Side-chain replacements in a nanobody against a halobacterial universal stress protein

Target, a universal stress protein from Halobacteria: MYRVVLAIDGVEDRTRRAVSAVADLPEANAEVAVTILNVFEEFDAIDDSGGRVKSSDLFENYETPSSVELAQDLLDQHDIEWTFKREHGDPAEIILNTASDVDADAIVMAPGSRSPVGKVLFGSVTQGVLLDADQPVIVA

Starting nanobody (VHH): QVQLQESGGGLVQPGGSLRLSCAASGTIISDHGMGWYRQAPGKERELVASIRPRGITKYAESVEGRFTISRDNVKNTLYLQMNSLKPEDTAMYYCRDRFDKSWGQGTQVTVSS

Co-folded model of the target and the binder:
């Protein structure tokens, strides 16, 4: 069994590329199991009035992005087994920890995402994963 | 550790019905693709029915219309309702977590007059 962590964000074009990379793996429908991972980024911000906004206060009402449903549909079309995990925290840390926890053979990601709350994640998440991953990282 | 325990097999006459159960622990069955497989003597284990995390079901042609896979997510239990049973359905039936590739121990179904 080849286990993949598929890290996806709210952008459907990137999600399609990432799933395509998984589907291109040898015998993916028979030999690959995918953990779909969506990370709601942790933040602690100060608004214009000096009030604090914490991502933990928002996470309870955070709805799964349509990109997750797209990934599920595409993996189902390819007959690839999957499970879904939604996490809150630092995206690079969560991706790395999830890969370790599920004994992943690879991490698949398509960089350039932005969080639902507008934080810029481009480059830093991908760099953090690439620098610290024990597994191959496929950047689609 | 995933553990799967089948029950509900037995001896039944042709045309009869059985409901198989698979109690799961160490996994949440609604998060994974699950399936029922069977193995008749001298044959390879074959897929009978599957259910994906979002509820999409699939059946072997030989059982379609007669068997129904379902799950109770509260009890974490997978079911196979088998109706209009035929002698050809005689086999050891296995529950599988398809994501983890885990197997149960099996339950025997015997259909004979």
């Amino acid at each position: 069994m080849y286990r993949v962590v598929l890290a996806i964000d709210g952008v459907e074009d990137r999600t399609r590329r990432a799933v395509s990379a998984v589907a291109d793996l040898p015998e993916a429908n028979a030999e690959v199991a995918v953990t779909i991972l969506n990370v709601f980024e942790e933040f602690d911000a100060i608004d214009d009035s000096g009030g604090r906004v914490k991502s933990s206060d928002l996470f309870e009402n955070y709805e799964t992005p349509s990109s997750v449903e797209l990934a599920q549909d595409l993996l189902d079309q390819h007959d690839i087994e999957w499970t879904f995990k939604r996490e809150h925290g630092d995206p690079a840390e969560i991706i790395l920890n999830t890969a370790s926890d599920v004994d992943a053979d690879a991490i698949v990601m398509a960089p350039g995402s932005r969080s639902p709350v507008g934080k810029v994640l481009f480059g830093s998440v991908t760099q953090g994963v690439l620098l610290d991953a024990d597994q191959p990282v496929i950047v689609a | 550790q995933v553990q799967l325990q089948e029950s509900g097999g037995g001896l039944v006459q042709p045309g009869g019905s059985l409901r198989l159960s698979c109690a799961a622990s160490g996994t949440i069955i609604s998060d994974h693709g699950m399936g029922w497989y069977r193995q008749a003597p001298g044959k390879e284990r074959e897929l009978v029915a599957s259910i994906r995390p979002r509820g999409i079901t699939k059946y072997a042609e030989s059982v379609e219309g007669r068997f129904t896979i379902s799950r109770d997510n509260v009890k974490n239990t997978l079911y196979l309702q088998m109706n209009s049973l035929k002698p050809e359905d005689t086999a050891m039936y296995y529950c599988r977590d398809r994501f983890d590739k885990s197997w149960g121990q099996g339950t025997q179904v015997t259909v004979s007059s």

The site was largely acidic, spanning a target helix bearing Gln72, Asp73 and Asp76, a loop containing Asp79, strand residues Ala33, Val34 and Glu81 to Thr83, and the amino terminus. The binder's CDR2 faced the helix and loop, while CDR1 and CDR3 reached the strands. All structures and binding outcomes were computed predictions, and none was measured experimentally.

Residues were numbered sequentially along each chain, not by an antibody scheme. Each variant was made from the parent, the best binder design up to that point.

1. Carrying tyrosine in place of Pro53 and histidine in place of Arg98, the binder was predicted to be far weaker than the parent. Pro53 in CDR2 had rested against target Trp82, and Arg98 in CDR3 had formed a salt bridge with target Glu81. The variant could not be placed reliably. Added bulk or lost charge may have been responsible, but the two were not separated.

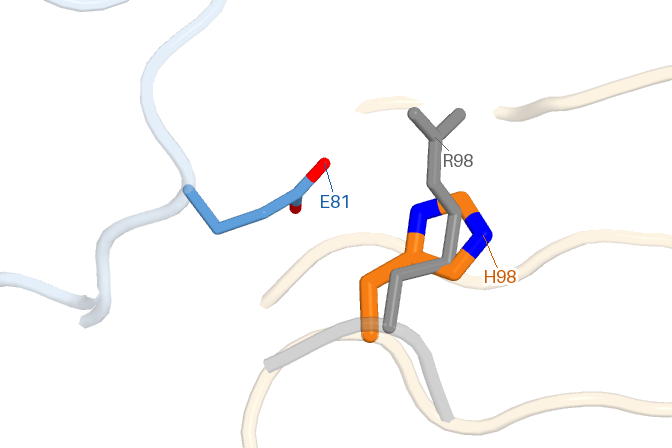
Histidine (orange) in place of binder Arg98 (gray), overlaid on the parent's pose beside target Glu81 (blue). Only one of the repeated predictions is pictured each time, with dashes for its possible hydrogen bonds; the text follows the consensus of the predictions, so the two can differ.

2. As for glutamine in place of Asp31, predicted binding ended up better, and this variant became the parent. Both CDR1 residues made a backbone hydrogen bond to target Thr83, so the contacts did not explain the gain. Removing a negative charge near an acidic surface may have helped.

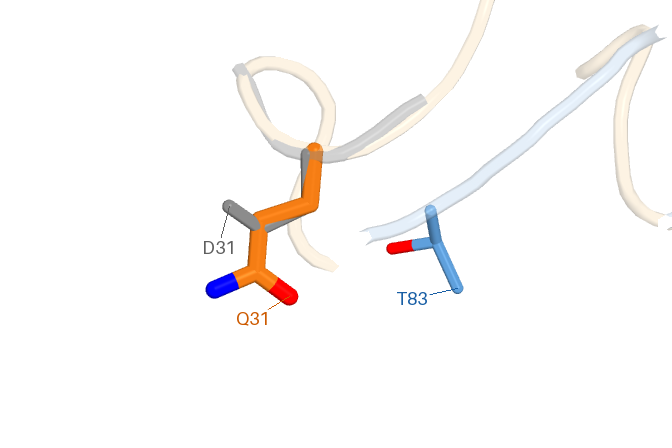
Glutamine in place of binder Asp31, with target Thr83.

3. With serine in place of Gly33, computed binding came out far weaker than the parent's. This CDR1 glycine had only grazed target Glu81. Serine hydrogen-bonded to it, but binder Arg52 lost its bond to the backbone of target Ile80, and binder Ile56 left target Asp76. Even a small side chain apparently disturbed the seating of CDR2.

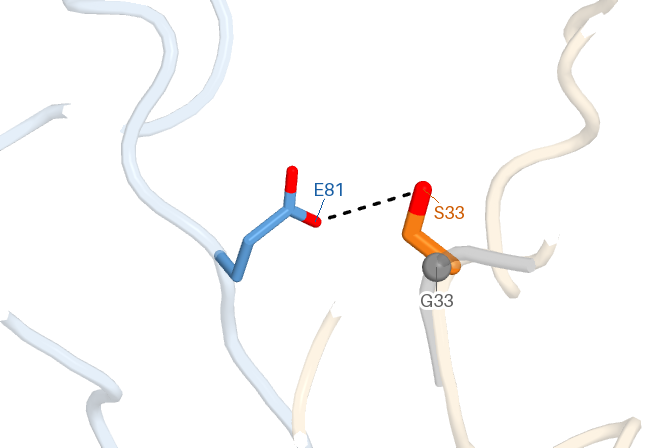
Serine in place of binder Gly33, with target Glu81.

4. The variant with valine in place of Arg54 sank far below the parent in predicted affinity. This CDR2 arginine had lain against target Gln72 and Trp82 and paired with target Asp73. No dependable pose emerged, plausibly because valine offered neither the reach nor the charge.

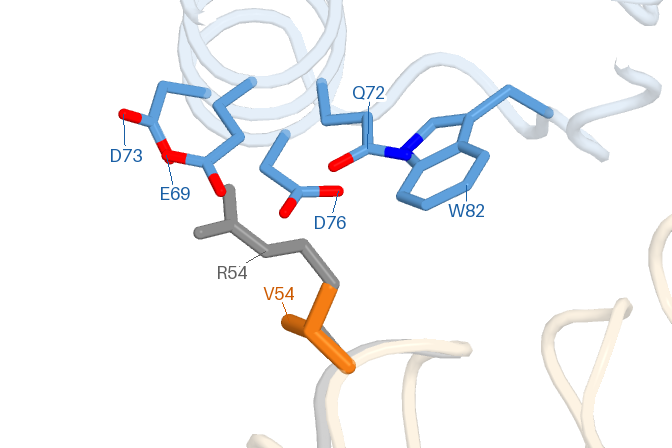
Valine in place of binder Arg54, overlaid on the parent's pose near target Gln72, Asp73 and Trp82.

5. The variant with tryptophan in place of Phe99 seemed, as modelled, to bind far less strongly than the parent. The CDR3 phenylalanine had covered target Ala33, Val34, Glu81, Trp82 and Thr83. Tryptophan kept most of this packing, reached target Arg3 and hydrogen-bonded to the backbone of target Val34, but binder Ile56 lost target Asp76. The larger ring may have shifted the overall fit.

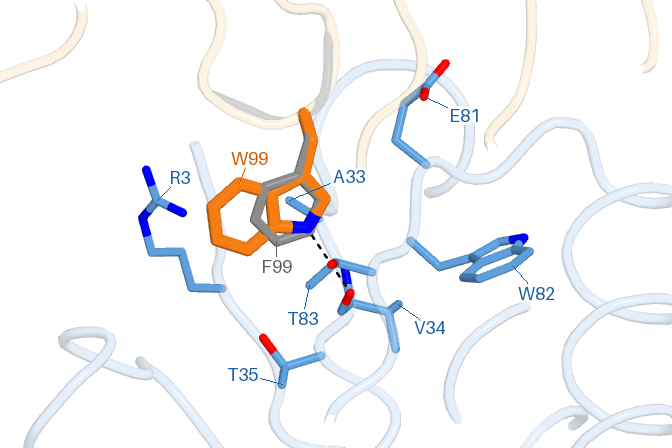
Tryptophan in place of binder Phe99, with target Arg3, Ala33 to Thr35 and Glu81 to Thr83.

6. Carrying proline in place of Ile56, the binder was expected to be weaker than the parent. The position lost its contact with target Asp76, and binder Arg52 released both target Glu81 and the backbone of target Ile80. Proline's constrained backbone may have reshaped CDR2.

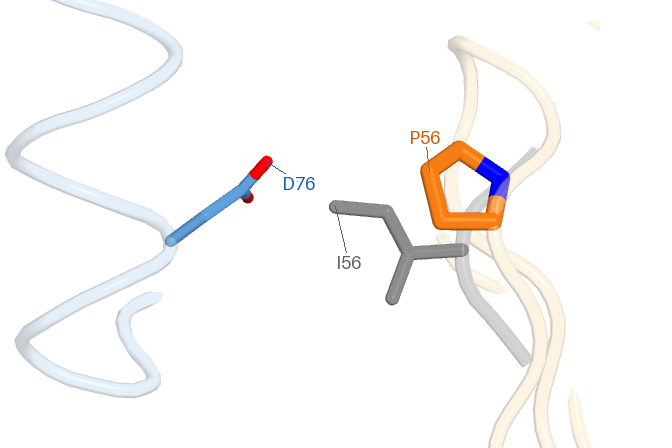
Proline in place of binder Ile56, with target Asp76.

7. As for serine in place of Arg54, modelled binding ended up worse. A hydrogen bond to target Asp76 replaced arginine's packing and salt bridge, while binder Arg52 lost target Glu81 and binder Ile56 lost target Asp76. A short polar group appeared to compensate only partly, although it cost less than valine had.

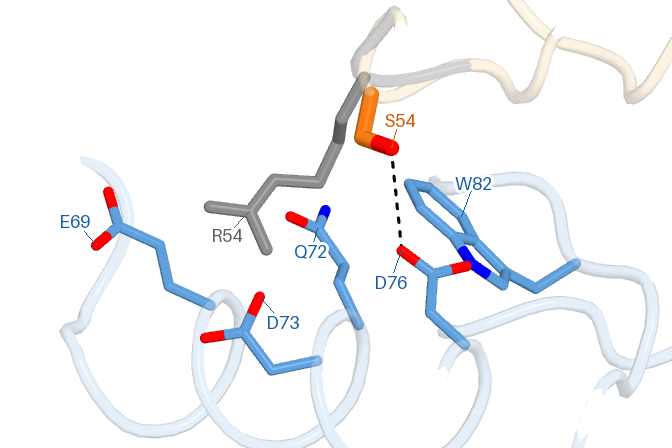
Serine in place of binder Arg54, with target Gln72, Asp73, Asp76 and Trp82.

8. With asparagine in place of Gln31, predicted binding came out about equal to the parent's, and glutamine was kept. The backbone hydrogen bond to target Thr83 persisted, suggesting that the length of a neutral amide mattered little here.

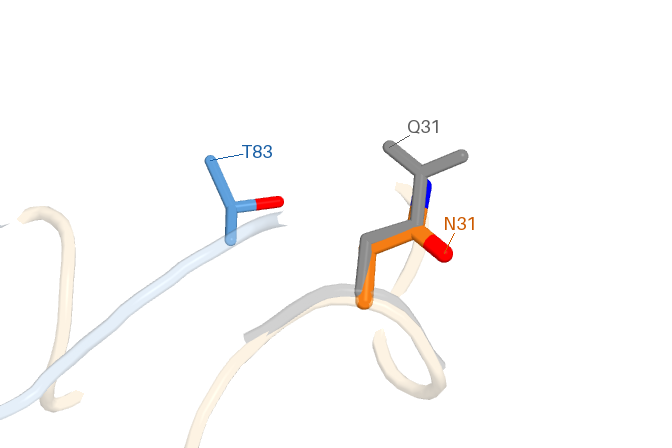
Asparagine in place of binder Gln31, with target Thr83.

9. The variant with aspartate in place of Gly33 fell far below the parent in computed affinity. Its placement on the target was uncertain. Where glycine had just brushed target Glu81, aspartate would presumably have added charge repulsion to the crowding inferred for serine.

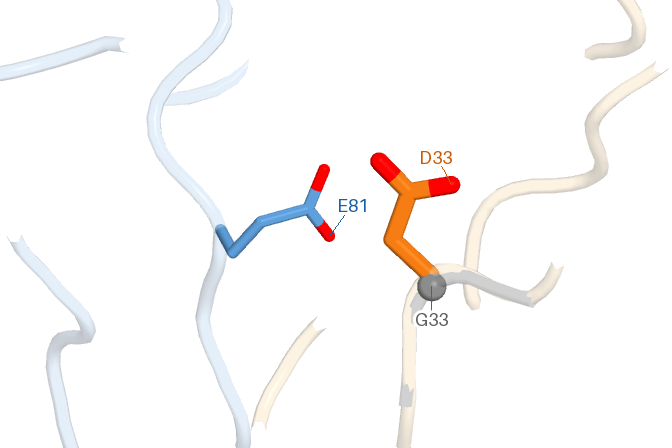
Aspartate in place of binder Gly33, overlaid on the parent's pose beside target Glu81.

10. The variant with glycine in place of Arg52 appeared in the prediction to bind far less strongly than the parent. This CDR2 arginine had bridged target Asp76 and Glu81 and hydrogen-bonded to the backbone of target Ile80. Without that side chain no reliable pose was found, consistent with its serving as an anchor.

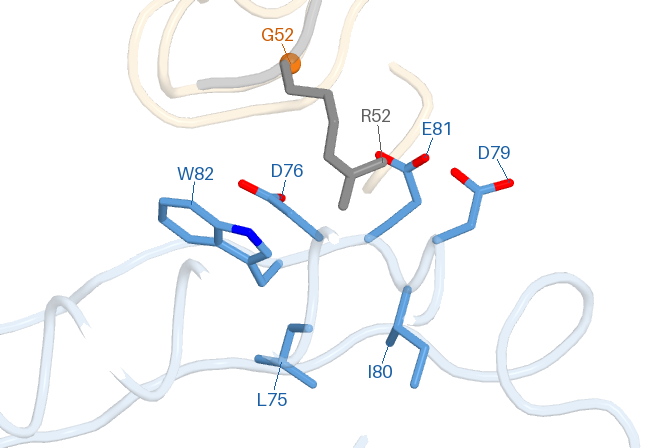
Glycine in place of binder Arg52, with target Asp76, Asp79, Ile80 and Glu81.

11. Carrying tyrosine in place of Met34 and glutamine in place of Pro53, the binder was predicted to be stronger, and it became the parent. Position 34 in CDR1 had no persistent target contact before or after. Gln53 kept proline's packing against target Trp82 and added a hydrogen bond to that residue's backbone. The bond may have contributed, but neither replacement was tested alone.

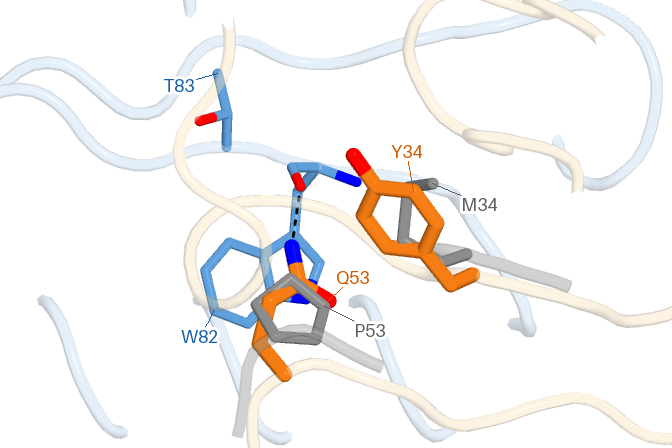
Glutamine and tyrosine in place of binder Pro53 and Met34, with target Trp82 and Thr83.

12. As for arginine in place of Ile56 and leucine in place of Lys101, computed binding ended up worse. Arg56 traded packing against target Asp76 for a bond to its backbone and paired with target Asp79, which binder Arg52 lost. In CDR3, Leu101 still touched target Met1 but lacked lysine's bond to the backbone of target Ala30, while binder Phe99 gained a backbone hydrogen bond to target Arg3. The binder's two arginines may have competed for one carboxylate, though the leucine's effect was not isolated.

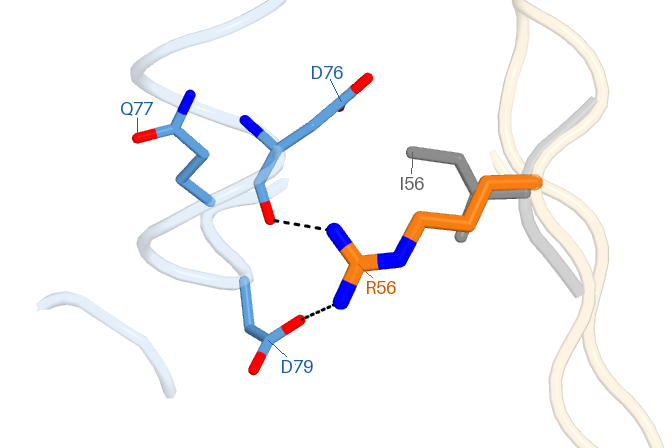
Arginine in place of binder Ile56, with target Asp76, Gln77 and Asp79.

13. With glutamate in place of Lys101, modelled binding came out stronger, and this variant became the parent. Glutamate gave up the bond to target Ala30, stayed against target Met1 and formed a salt bridge with target Arg3, to which the backbone of binder Phe99 also bonded. This edge of an otherwise acidic site seemed to suit a negative charge.

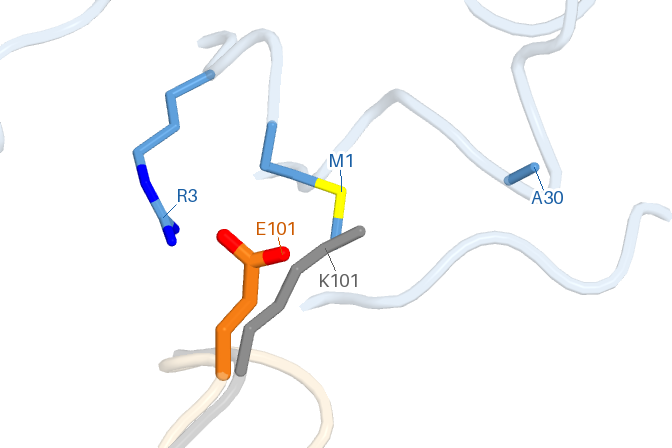
Glutamate in place of binder Lys101, with target Met1, Arg3 and Ala30.

14. The variant with methionine in place of Arg52 and tryptophan in place of Arg54 dropped far below the parent in predicted affinity. Together the arginines had made salt bridges to target Asp73, Asp76, Asp79 and Glu81. No trustworthy pose remained, suggesting that hydrophobic bulk could not stand in for their charges.

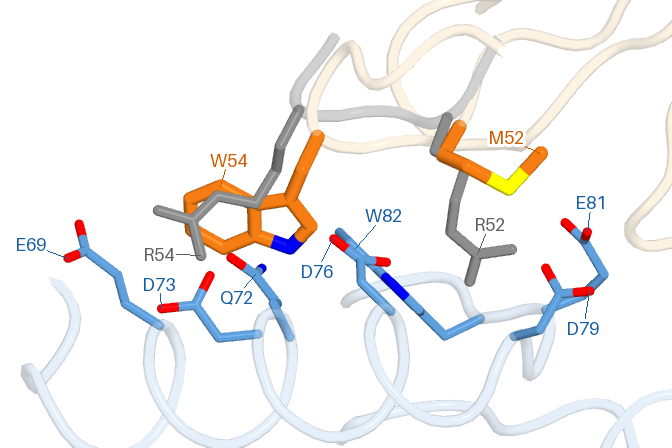
Methionine and tryptophan in place of binder Arg52 and Arg54, overlaid on the parent's pose near target Asp73, Asp76, Asp79 and Glu81.

15. The variant with phenylalanine in place of Glu101 seemed, as computed, to bind far less strongly than the parent. Contact with target Met1 survived, but the salt bridge to target Arg3 did not, implying that charge pairing mattered more than packing here.

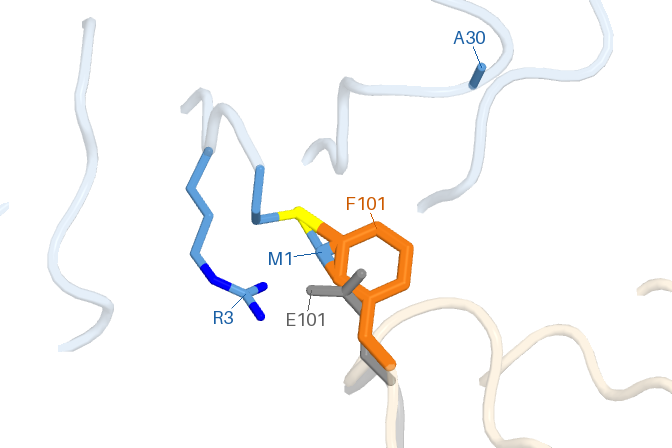
Phenylalanine in place of binder Glu101, with target Met1, Arg3 and Ala30.

16. Carrying histidine in place of Arg98 and aspartate in place of Phe99, the binder was predicted to be far weaker than the parent. It could not be positioned with confidence. Losing the salt bridge to target Glu81, exchanging the ring over the strands for a carboxylate, or both could have accounted for this.

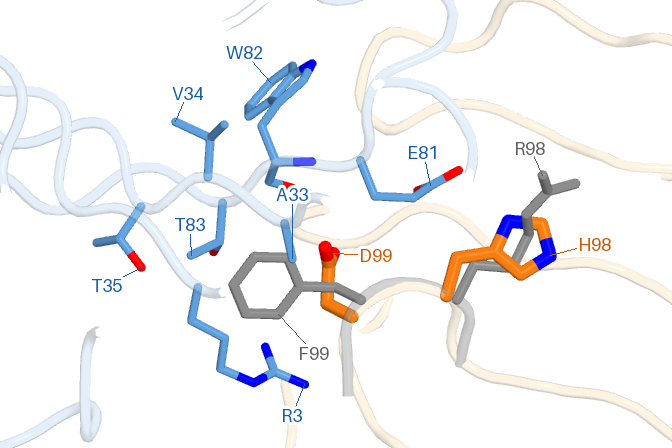
Histidine and aspartate in place of binder Arg98 and Phe99, overlaid on the parent's pose near target Arg3, Ala33, Val34 and Glu81 to Thr83.

The best design was variant 13, which carried Gln31, Tyr34, Gln53 and Glu101. It was predicted to bind far better than the starting nanobody, with a confidently modelled interface.

Final nanobody: QVQLQESGGGLVQPGGSLRLSCAASGTIISQHGYGWYRQAPGKERELVASIRQRGITKYAESVEGRFTISRDNVKNTLYLQMNSLKPEDTAMYYCRDRFDESWGQGTQVTVSS

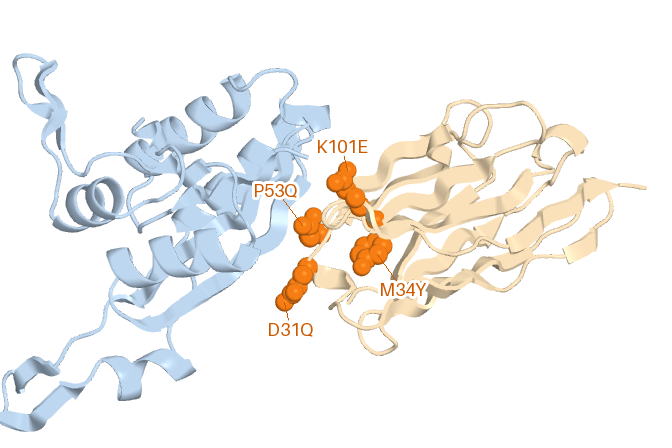
The final complex, with the target pale blue, the binder pale orange and side chains differing from the start as orange spheres.

Overall, the predictions favored positive charge against the target's acidic patch: binder Arg52 among target Asp76, Asp79 and Glu81, and binder Arg54 at target Asp73. Binder Lys58 and Arg98 also paired with target Asp79 and Glu81, respectively, although neither was tested alone. Opposite target Arg3, the preference reversed to glutamate at binder position 101. Elsewhere in the binder, they favored phenylalanine at 99 over the strands, isoleucine at 56 against the helix, glycine at 33, a neutral amide at 31, and Gln53 together with Tyr34. They disfavored uncharged replacements for the CDR2 arginines, serine or aspartate at 33, proline at 56, a larger ring at 99 and phenylalanine at 101. A new hydrogen bond did not compensate when the existing CDR2 contacts were disturbed.